A binder for this site on a PadR-like transcriptional regulator from Bacillales has to satisfy mixed chemistry. Helices and loops present aromatic rings, small nonpolar side chains and charged groups close together, so covering one kind of surface risks burying another without a partner.

The target sequence: MKQIEQLTDSVFYIMAALSNPRHGYAVMALIEETTKGTVNIGPASMYTIIKKLLQQELIYLYDDSDSRRKTYLLTQKGREVLREDIERRKVMIQLAENGLKEEQE

The starting nanobody: QVKLEESGGGLVQAGGSLRLSCAASGSTFDIDYMGWFRQAPGKEREFVADISLDDGKTYYADSVKGRFTIYRDNYKNTVYLQMNSLKPEDTAVYYCNAIDEPELEFYWGQGTQVTVSS

Folding the sequences together gives this model.
């Protein structure tokens, strides 16, 4: 099985935004707002990732009642993948914070 | 279903400007975003700029930010790419793309050549 154990930043942001049901426009807006404009994932990049996440069953169509506005949500598998990558990033952060604290003193 | 026609490419000296146009026709009611990609010989196609046809919000690749401007025609399914301060590195075939968000469909134009001489 090919495992997606290390998410790119863009995939991480998109999956994080889809921990709650959202349509694609809301995903892009949330990421921009949360990062104060330092991360801008455009439509082409975002929908390419959404398409791959659907194919990998990491997200699914949550609400398909409006033909013009599709809402997506993480599957249980997608939540597990995201949690694993969160733990990987926590280790990275801890290492960096410890190093910077030692340097300061 | 959707046809994209690019125009405005050509040969220009470094430091010059060009404006590319892309007109969408056919089943255009469902197009949510339009934009530009480019491909230099021997390189992968790369993102240049996107615009939301709903609210006009724009997105740019870092390599063109501040030099290129994407904008739309309020009355037509047409987008433009104003390219200023052109560099030889901008030489590529520029492709228009459009996205039908509900169907996750990407449409591509035939491309227009931009050549920037030093």
């Amino acid at each position: 099985m090919k495992q997606i154990e290390q998410l790119t930043d863009s995939v991480f942001y998109i999956m994080a935004a889809l921990s709650n049901p959202r349509h694609g426009y809301a995903v892009m807006a949330l990421i921009e707002e949360t990062t104060k404009g330092t991360v801008n994932i455009g439509p082409a990049s975002m929908y390419t990732i959404i398409k791959k996440l659907l194919q990998q069953e990491l997200i699914y169509l949550y609400d398909d009642s409006d033909s013009r506005r599709k809402t997506y949500l993480l599957t249980q598998k997608g939540r597990e993948v995201l949690r694993e990558d969160i733990e990987r990033r926590k280790v990275m952060i801890q290492l960096a914070e410890n190093g910077l604290k030692e340097e300061q003193e | 279903q959707v046809k994209l026609e690019e125009s405005g490419g050509g040969l220009v000296q470094a430091g010059g400007s060009l404006r590319l146009s892309c007109a969408a026709s056919g089943s255009t009611f469902d197009i949510d975003y339009m934009g530009w990609f480019r491909q230099a010989p021997g390189k992968e196609r790369e993102f240049v700029a996107d615009i939301s046809l709903d609210d006009g919000k724009t997105y740019y690749a870092d390599s063109v930010k501040g030099r290129f401007t994407i904008y739309r025609d309020n009355y037509k399914n047409t987008v433009y790419l104003q390219m200023n301060s052109l560099k030889p590195e901008d030489t590529a075939v520029y492709y228009c793309n459009a996205i039908d968000e509900p169907e996750l469909e990407f449409y591509w134009g035939q491309g227009t050549q931009v050549t920037v001489s030093s």

Residues are numbered sequentially along each chain, with no antibody numbering scheme. All structures and binding changes here are computed by a model, and none is measured. Each variant is built on the baseline, the best design so far, and compared with it.

The first variant changes Tyr33 to Glu in CDR1 and Leu104 to His in CDR3, and the predicted interaction suffers badly. In the baseline, Tyr33 rests against target Met28, Pro43 and Tyr47, while Leu104 lies against target Tyr47 and Lys51. The variant has no reliable placement. Both mutations put polar groups into largely nonpolar contacts, but their effects cannot be separated here.

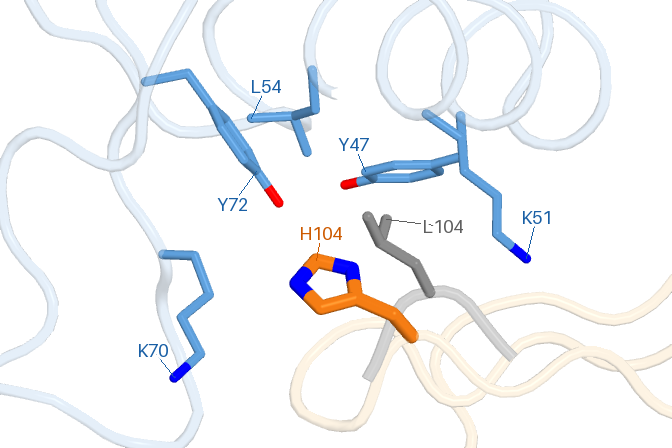
Leu104 to His, overlaid on the baseline pose, with the old side chain gray, the new one orange and target residues, including Tyr47 and Lys51, blue. Dashes in these pictures mark polar contacts in a single prediction; the text counts only contacts that most of the models share.

Changing Asp55 to Val in CDR2 is neutral for predicted binding. The aspartate touches and hydrogen-bonds to target Tyr25, whereas valine finds no consistent partner. That bond appears dispensable, and the baseline stays.

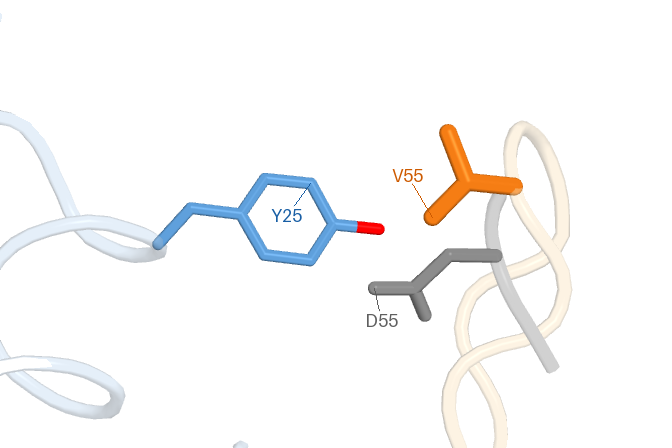
Asp55 to Val beside target Tyr25.

With Leu104 changed to Tyr, computed affinity declines relative to the baseline. Leucine supplies side-chain packing and a backbone hydrogen bond to target Lys51. With tyrosine the model cannot settle on a complex, perhaps because a rigid ring fits this spot less well.

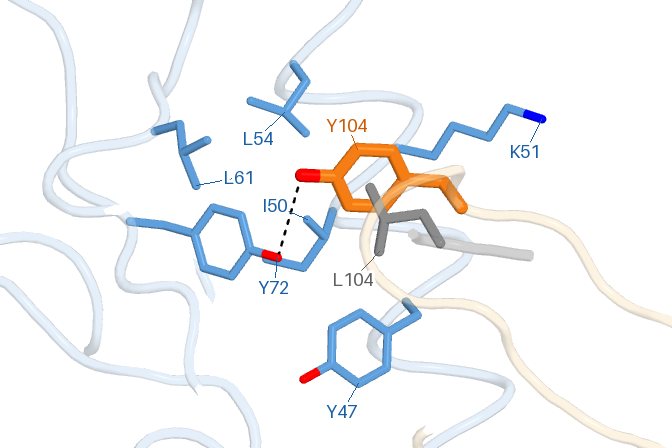
Leu104 to Tyr among target Tyr47, Lys51 and Tyr72.

Against the baseline, the variant changing Pro102 to Gly in CDR3 is predicted to be the stronger binder. Proline sits against target loop residues Ser67, Arg68 and Lys70; glycine only brushes Ser67 and Lys70. However, binder Phe106 now reaches target Lys51, suggesting that a more flexible backbone lets CDR3 settle better. Gly102 is carried forward.

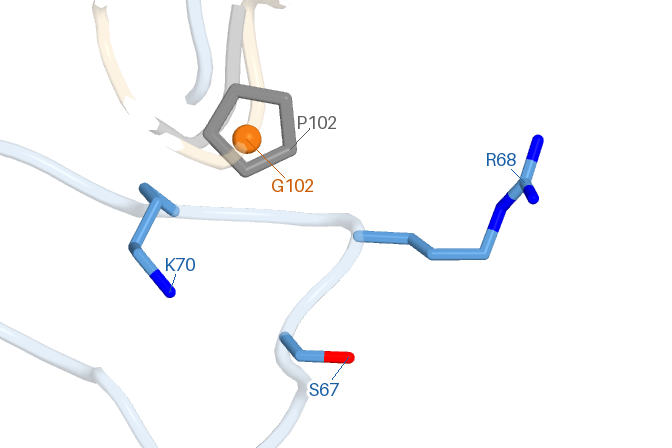
Pro102 to Gly near target Ser67, Arg68 and Lys70.

Changing Tyr33 to Phe and Gly102 back to Pro gives a nanobody expected to bind more loosely. Phe33 extends tyrosine's contact with target Pro43 to Tyr25, Met28 and Tyr47, and proline regains target Arg68 and Lys70. Yet binder Phe106 loses target Lys51. The reversal may undo the previous gain, though the phenylalanine could share the cost.

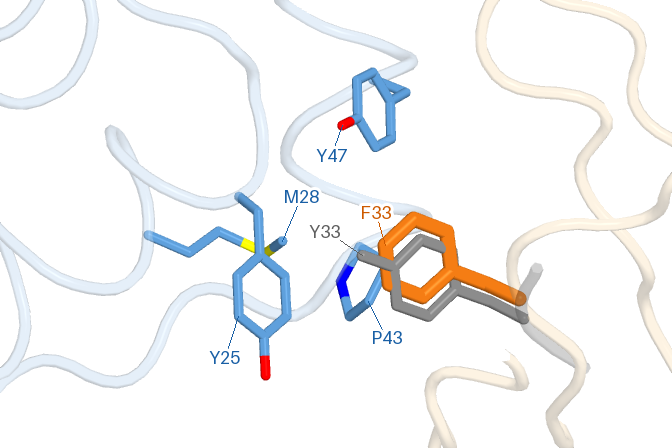
Tyr33 to Phe among target Tyr25, Met28, Pro43 and Tyr47.

Modelled engagement of the target wanes when Leu104 becomes Gly. In this baseline, leucine nestles among target Tyr47, Ile50, Lys51 and Tyr72, while glycine only grazes Lys51 and Lys70. New contacts, from binder Ile99 to target Tyr47 and from the binder's Glu103 backbone to target Lys70, apparently fail to compensate.

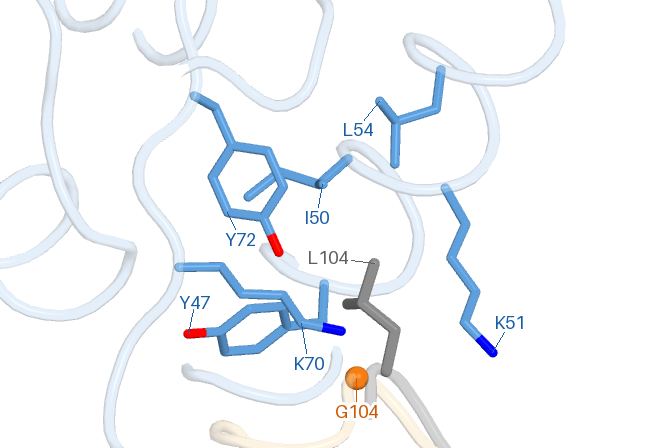
Leu104 to Gly among target Tyr47, Ile50, Lys51 and Tyr72.

The predicted interaction is essentially unaffected by changing Phe29 to Ser in CDR1. Phenylalanine only skims target Arg68 and serine makes no lasting contact, so there is probably little to lose. The baseline keeps Phe29.

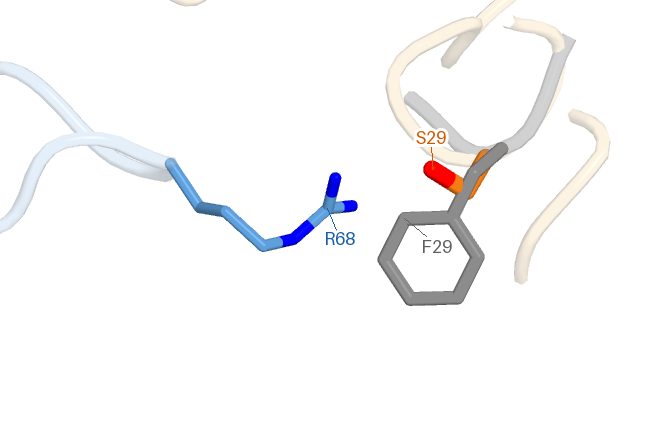
Phe29 to Ser near target Arg68.

Changing Tyr33 to Trp together with Asp50 to Val in CDR2 severely hurts predicted binding. Both original residues touch target Pro43, and Asp50 also hydrogen-bonds to the backbone of target Ala44. No dependable complex emerges. Tryptophan adds bulk and valine cannot make that bond, so either could be responsible.

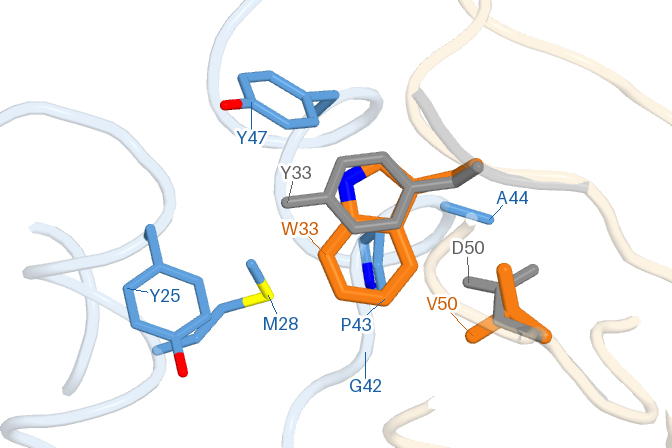
Tyr33 to Trp and Asp50 to Val, overlaid on the baseline pose near target Pro43, Ala44 and Tyr47.

In silico, affinity falls far below the baseline when Asp50 alone becomes Leu. Again the model finds no convincing arrangement. Leucine is similar in size but cannot accept a hydrogen bond, which suggests that the link to the target's Ala44 backbone is an anchor.

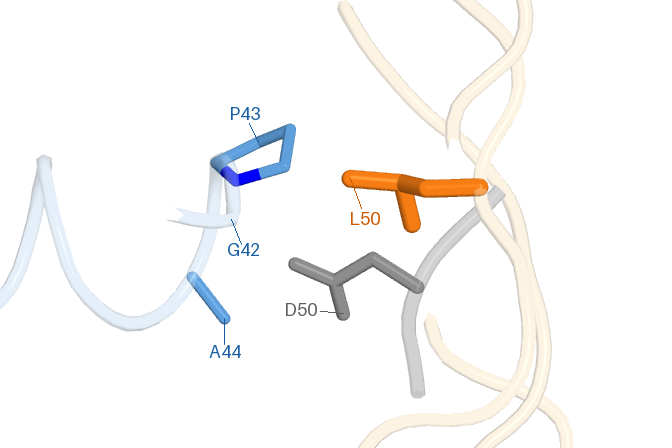
Asp50 to Leu beside target Gly42, Pro43 and Ala44.

The variant changing Asp30 to Arg in CDR1 and Ser52 to Ile in CDR2 is predicted to bind more strongly than the baseline. Position 30 trades its salt bridge with target Arg68 for a glancing touch, while isoleucine meets target Tyr25 where serine had no regular partner. Binder Tyr33 also gains target Met28, and binder Tyr59 hydrogen-bonds to target Glu32. Added nonpolar packing is a plausible cause, but neither mutation is tested alone. Both enter the baseline.

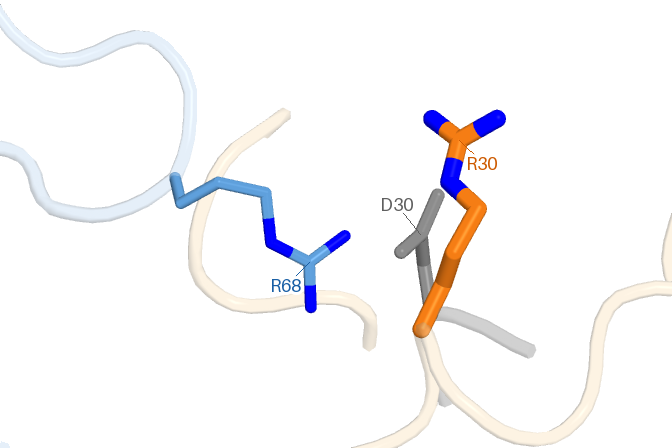
Asp30 to Arg near target Arg68.

With Asp50 changed to Arg and Phe106 to Ser in CDR3, the nanobody is expected to bind far more loosely. Its placement becomes uncertain. Arginine cannot replace aspartate as a hydrogen-bond acceptor, and serine lacks the ring that covers target Tyr47 and Lys51. Either loss could matter.

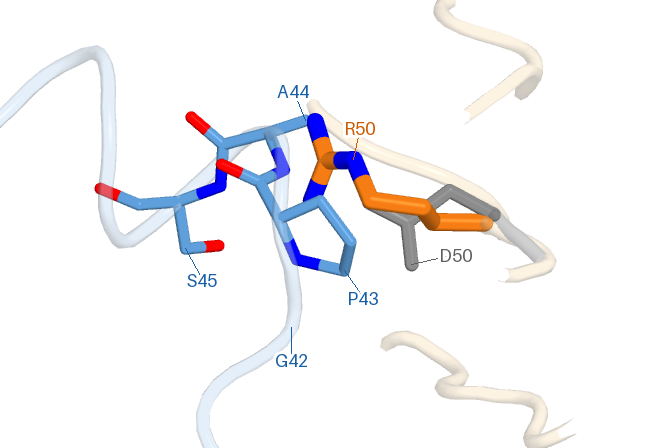
Asp50 to Arg, overlaid on the baseline pose near target Gly42, Pro43, Ala44 and Ser45.

Predicted engagement drops sharply on changing Tyr33 to Phe and Tyr59 to Arg in CDR2. Baseline Tyr59 lies along the target loop from Asn40 to Pro43 and bonds to target Glu32. Arginine could in principle pair with that glutamate, but no credible complex results, and the loss cannot be assigned to one mutation.

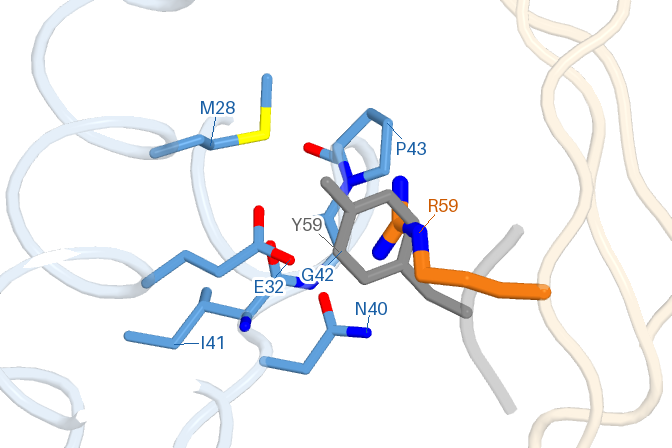
Tyr59 to Arg near target Glu32 and the loop from Asn40 to Pro43.

The modelled interaction suffers greatly when Ile52 becomes Phe. Isoleucine's contact with target Tyr25 disappears, and the ring finds no stable substitute. Binder Tyr59 gains target Met28 but loses Ile41 and its bond to Glu32, hinting that the extra bulk disturbs how CDR2 sits.

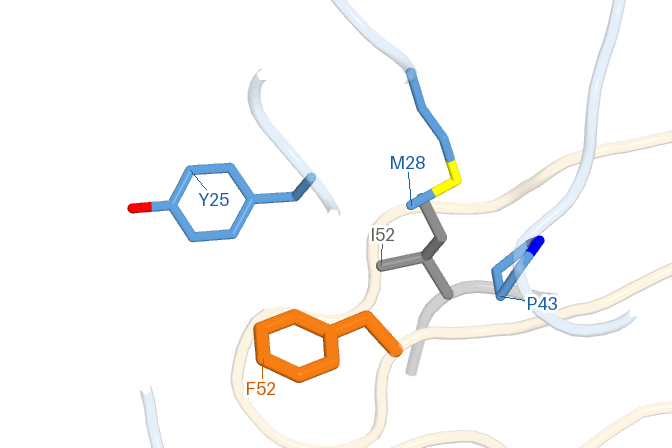
Ile52 to Phe near target Tyr25, Met28 and Pro43.

Changing Ile99 to Tyr in CDR3 helps predicted binding. Isoleucine touches target Pro43 and Ala44, whereas tyrosine meets target Tyr47, plausibly a favorable pairing of aromatic rings. Binder Tyr33 and Asp50 now press against target Ala44, and the binder's Phe29 backbone bonds to target Arg68. In exchange, Tyr33 leaves target Met28, and binder Leu104 stops packing against target Tyr47 and Lys51. Tyr99 is carried forward.

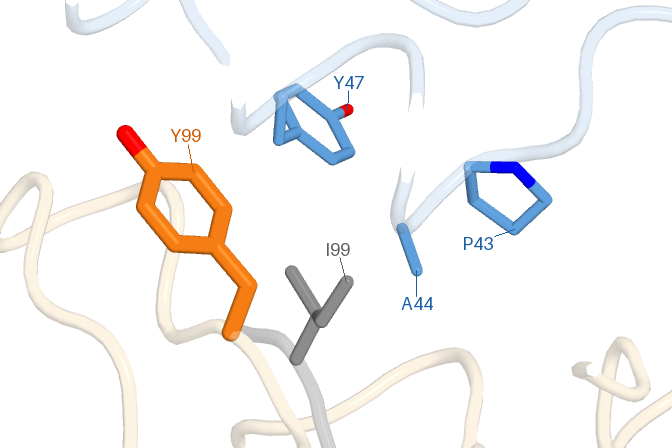
Ile99 to Tyr near target Pro43, Ala44 and Tyr47.

Computed affinity declines from the baseline when Tyr33 to Phe is the only mutation. Both rings touch target Pro43, Ala44 and Tyr47, but the binder's Phe29 backbone loses target Arg68 and its Glu101 loses target Arg69. The hydroxyl may help position the loops, although it shows no hydrogen bond to the target.

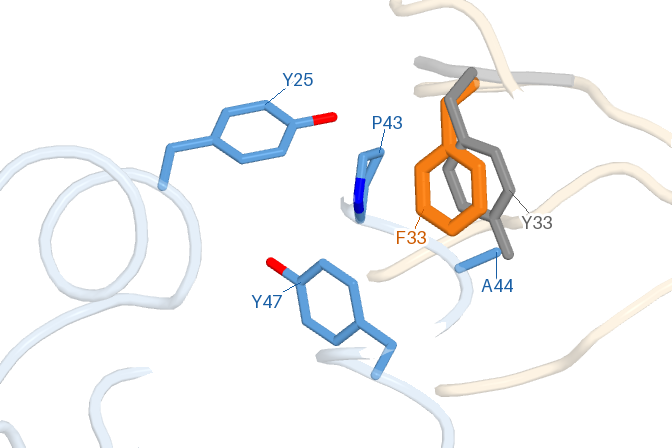
Tyr33 to Phe among target Tyr25, Pro43, Ala44 and Tyr47.

Compared with the baseline, the Tyr59 to Asn variant is predicted to be much the weaker binder. Tyrosine spans target Asn40, Ile41, Gly42 and Pro43, while asparagine yields no trustworthy pose. A short amide probably cannot cover that stretch.

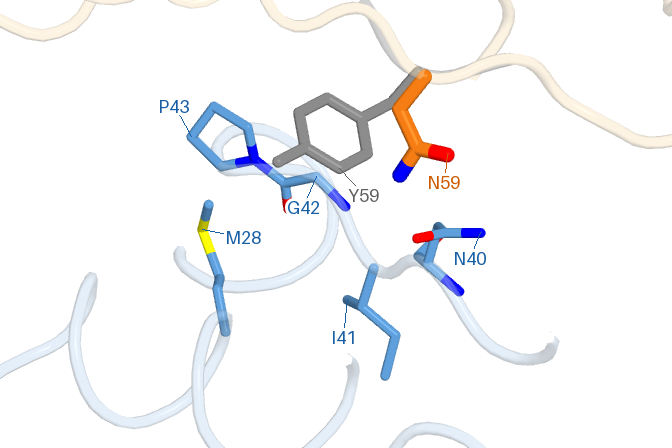
Tyr59 to Asn, overlaid on the baseline pose along target Asn40 to Pro43.

Changing Tyr59 to Gln gives a nanobody expected to bind far more loosely too. The longer amide also leaves the complex unresolved. This suggests that the target loop favors a broad, flat ring, since extra reach alone does not help.

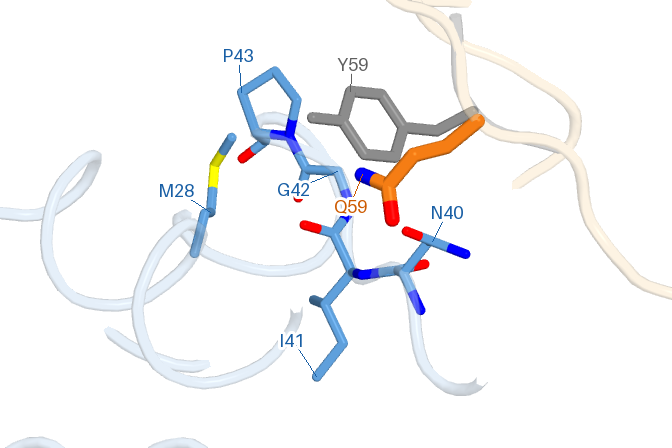
Tyr59 to Gln, overlaid on the baseline pose along target Asn40 to Pro43.

Modelled engagement wanes steeply when Leu104 alone becomes His. Histidine keeps the backbone bond to target Lys51 and adds contacts with target Leu54, Leu61 and Tyr72, while binder Glu101 loses target Arg69. These contacts do not explain so large a drop, though placing a polar ring against leucines may be costly.

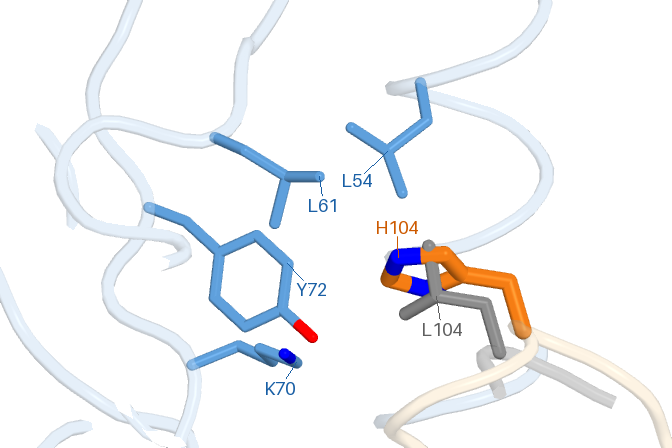
Leu104 to His among target Leu54, Leu61, Lys70 and Tyr72.

The best design overall combines Asp30 to Arg, Ser52 to Ile, Ile99 to Tyr and Pro102 to Gly. It is predicted to bind far better than the starting nanobody, with moderate confidence in the modelled interface.

Its sequence: QVKLEESGGGLVQAGGSLRLSCAASGSTFRIDYMGWFRQAPGKEREFVADIILDDGKTYYADSVKGRFTIYRDNYKNTVYLQMNSLKPEDTAVYYCNAYDEGELEFYWGQGTQVTVSS

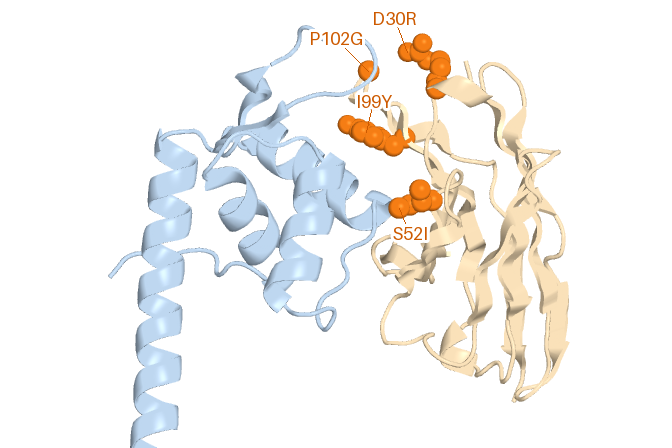
The final complex, with the target pale blue, the binder pale orange and side chains that differ from the start as orange spheres.

For this target, the predictions favor a binder centered on the target's Asn40 to Ala44 stretch and nearby Tyr47. They favor a broad aromatic ring at binder position 59 to cover the loop, a short hydrogen-bond acceptor such as Asp50 for the target's Ala44 backbone, and tyrosines at 33 and 99 against target Tyr47. Binder Phe106 and Glu101 also contact that ring, although neither is varied alone. CDR3 does better with flexible glycine at 102 and with leucine at 104, while position 52 accommodates isoleucine.

Salt bridges join binder Asp32, Lys57 and Glu105 to target Arg68, Glu32 and Lys51, respectively, but their value is untested. The side chains at binder positions 29 and 55 appear to matter little. The predictions argue against a nonpolar residue at 50, amides at 59, phenylalanine at 33 or 52, and glycine, histidine or tyrosine at 104, even when such a mutation adds contacts.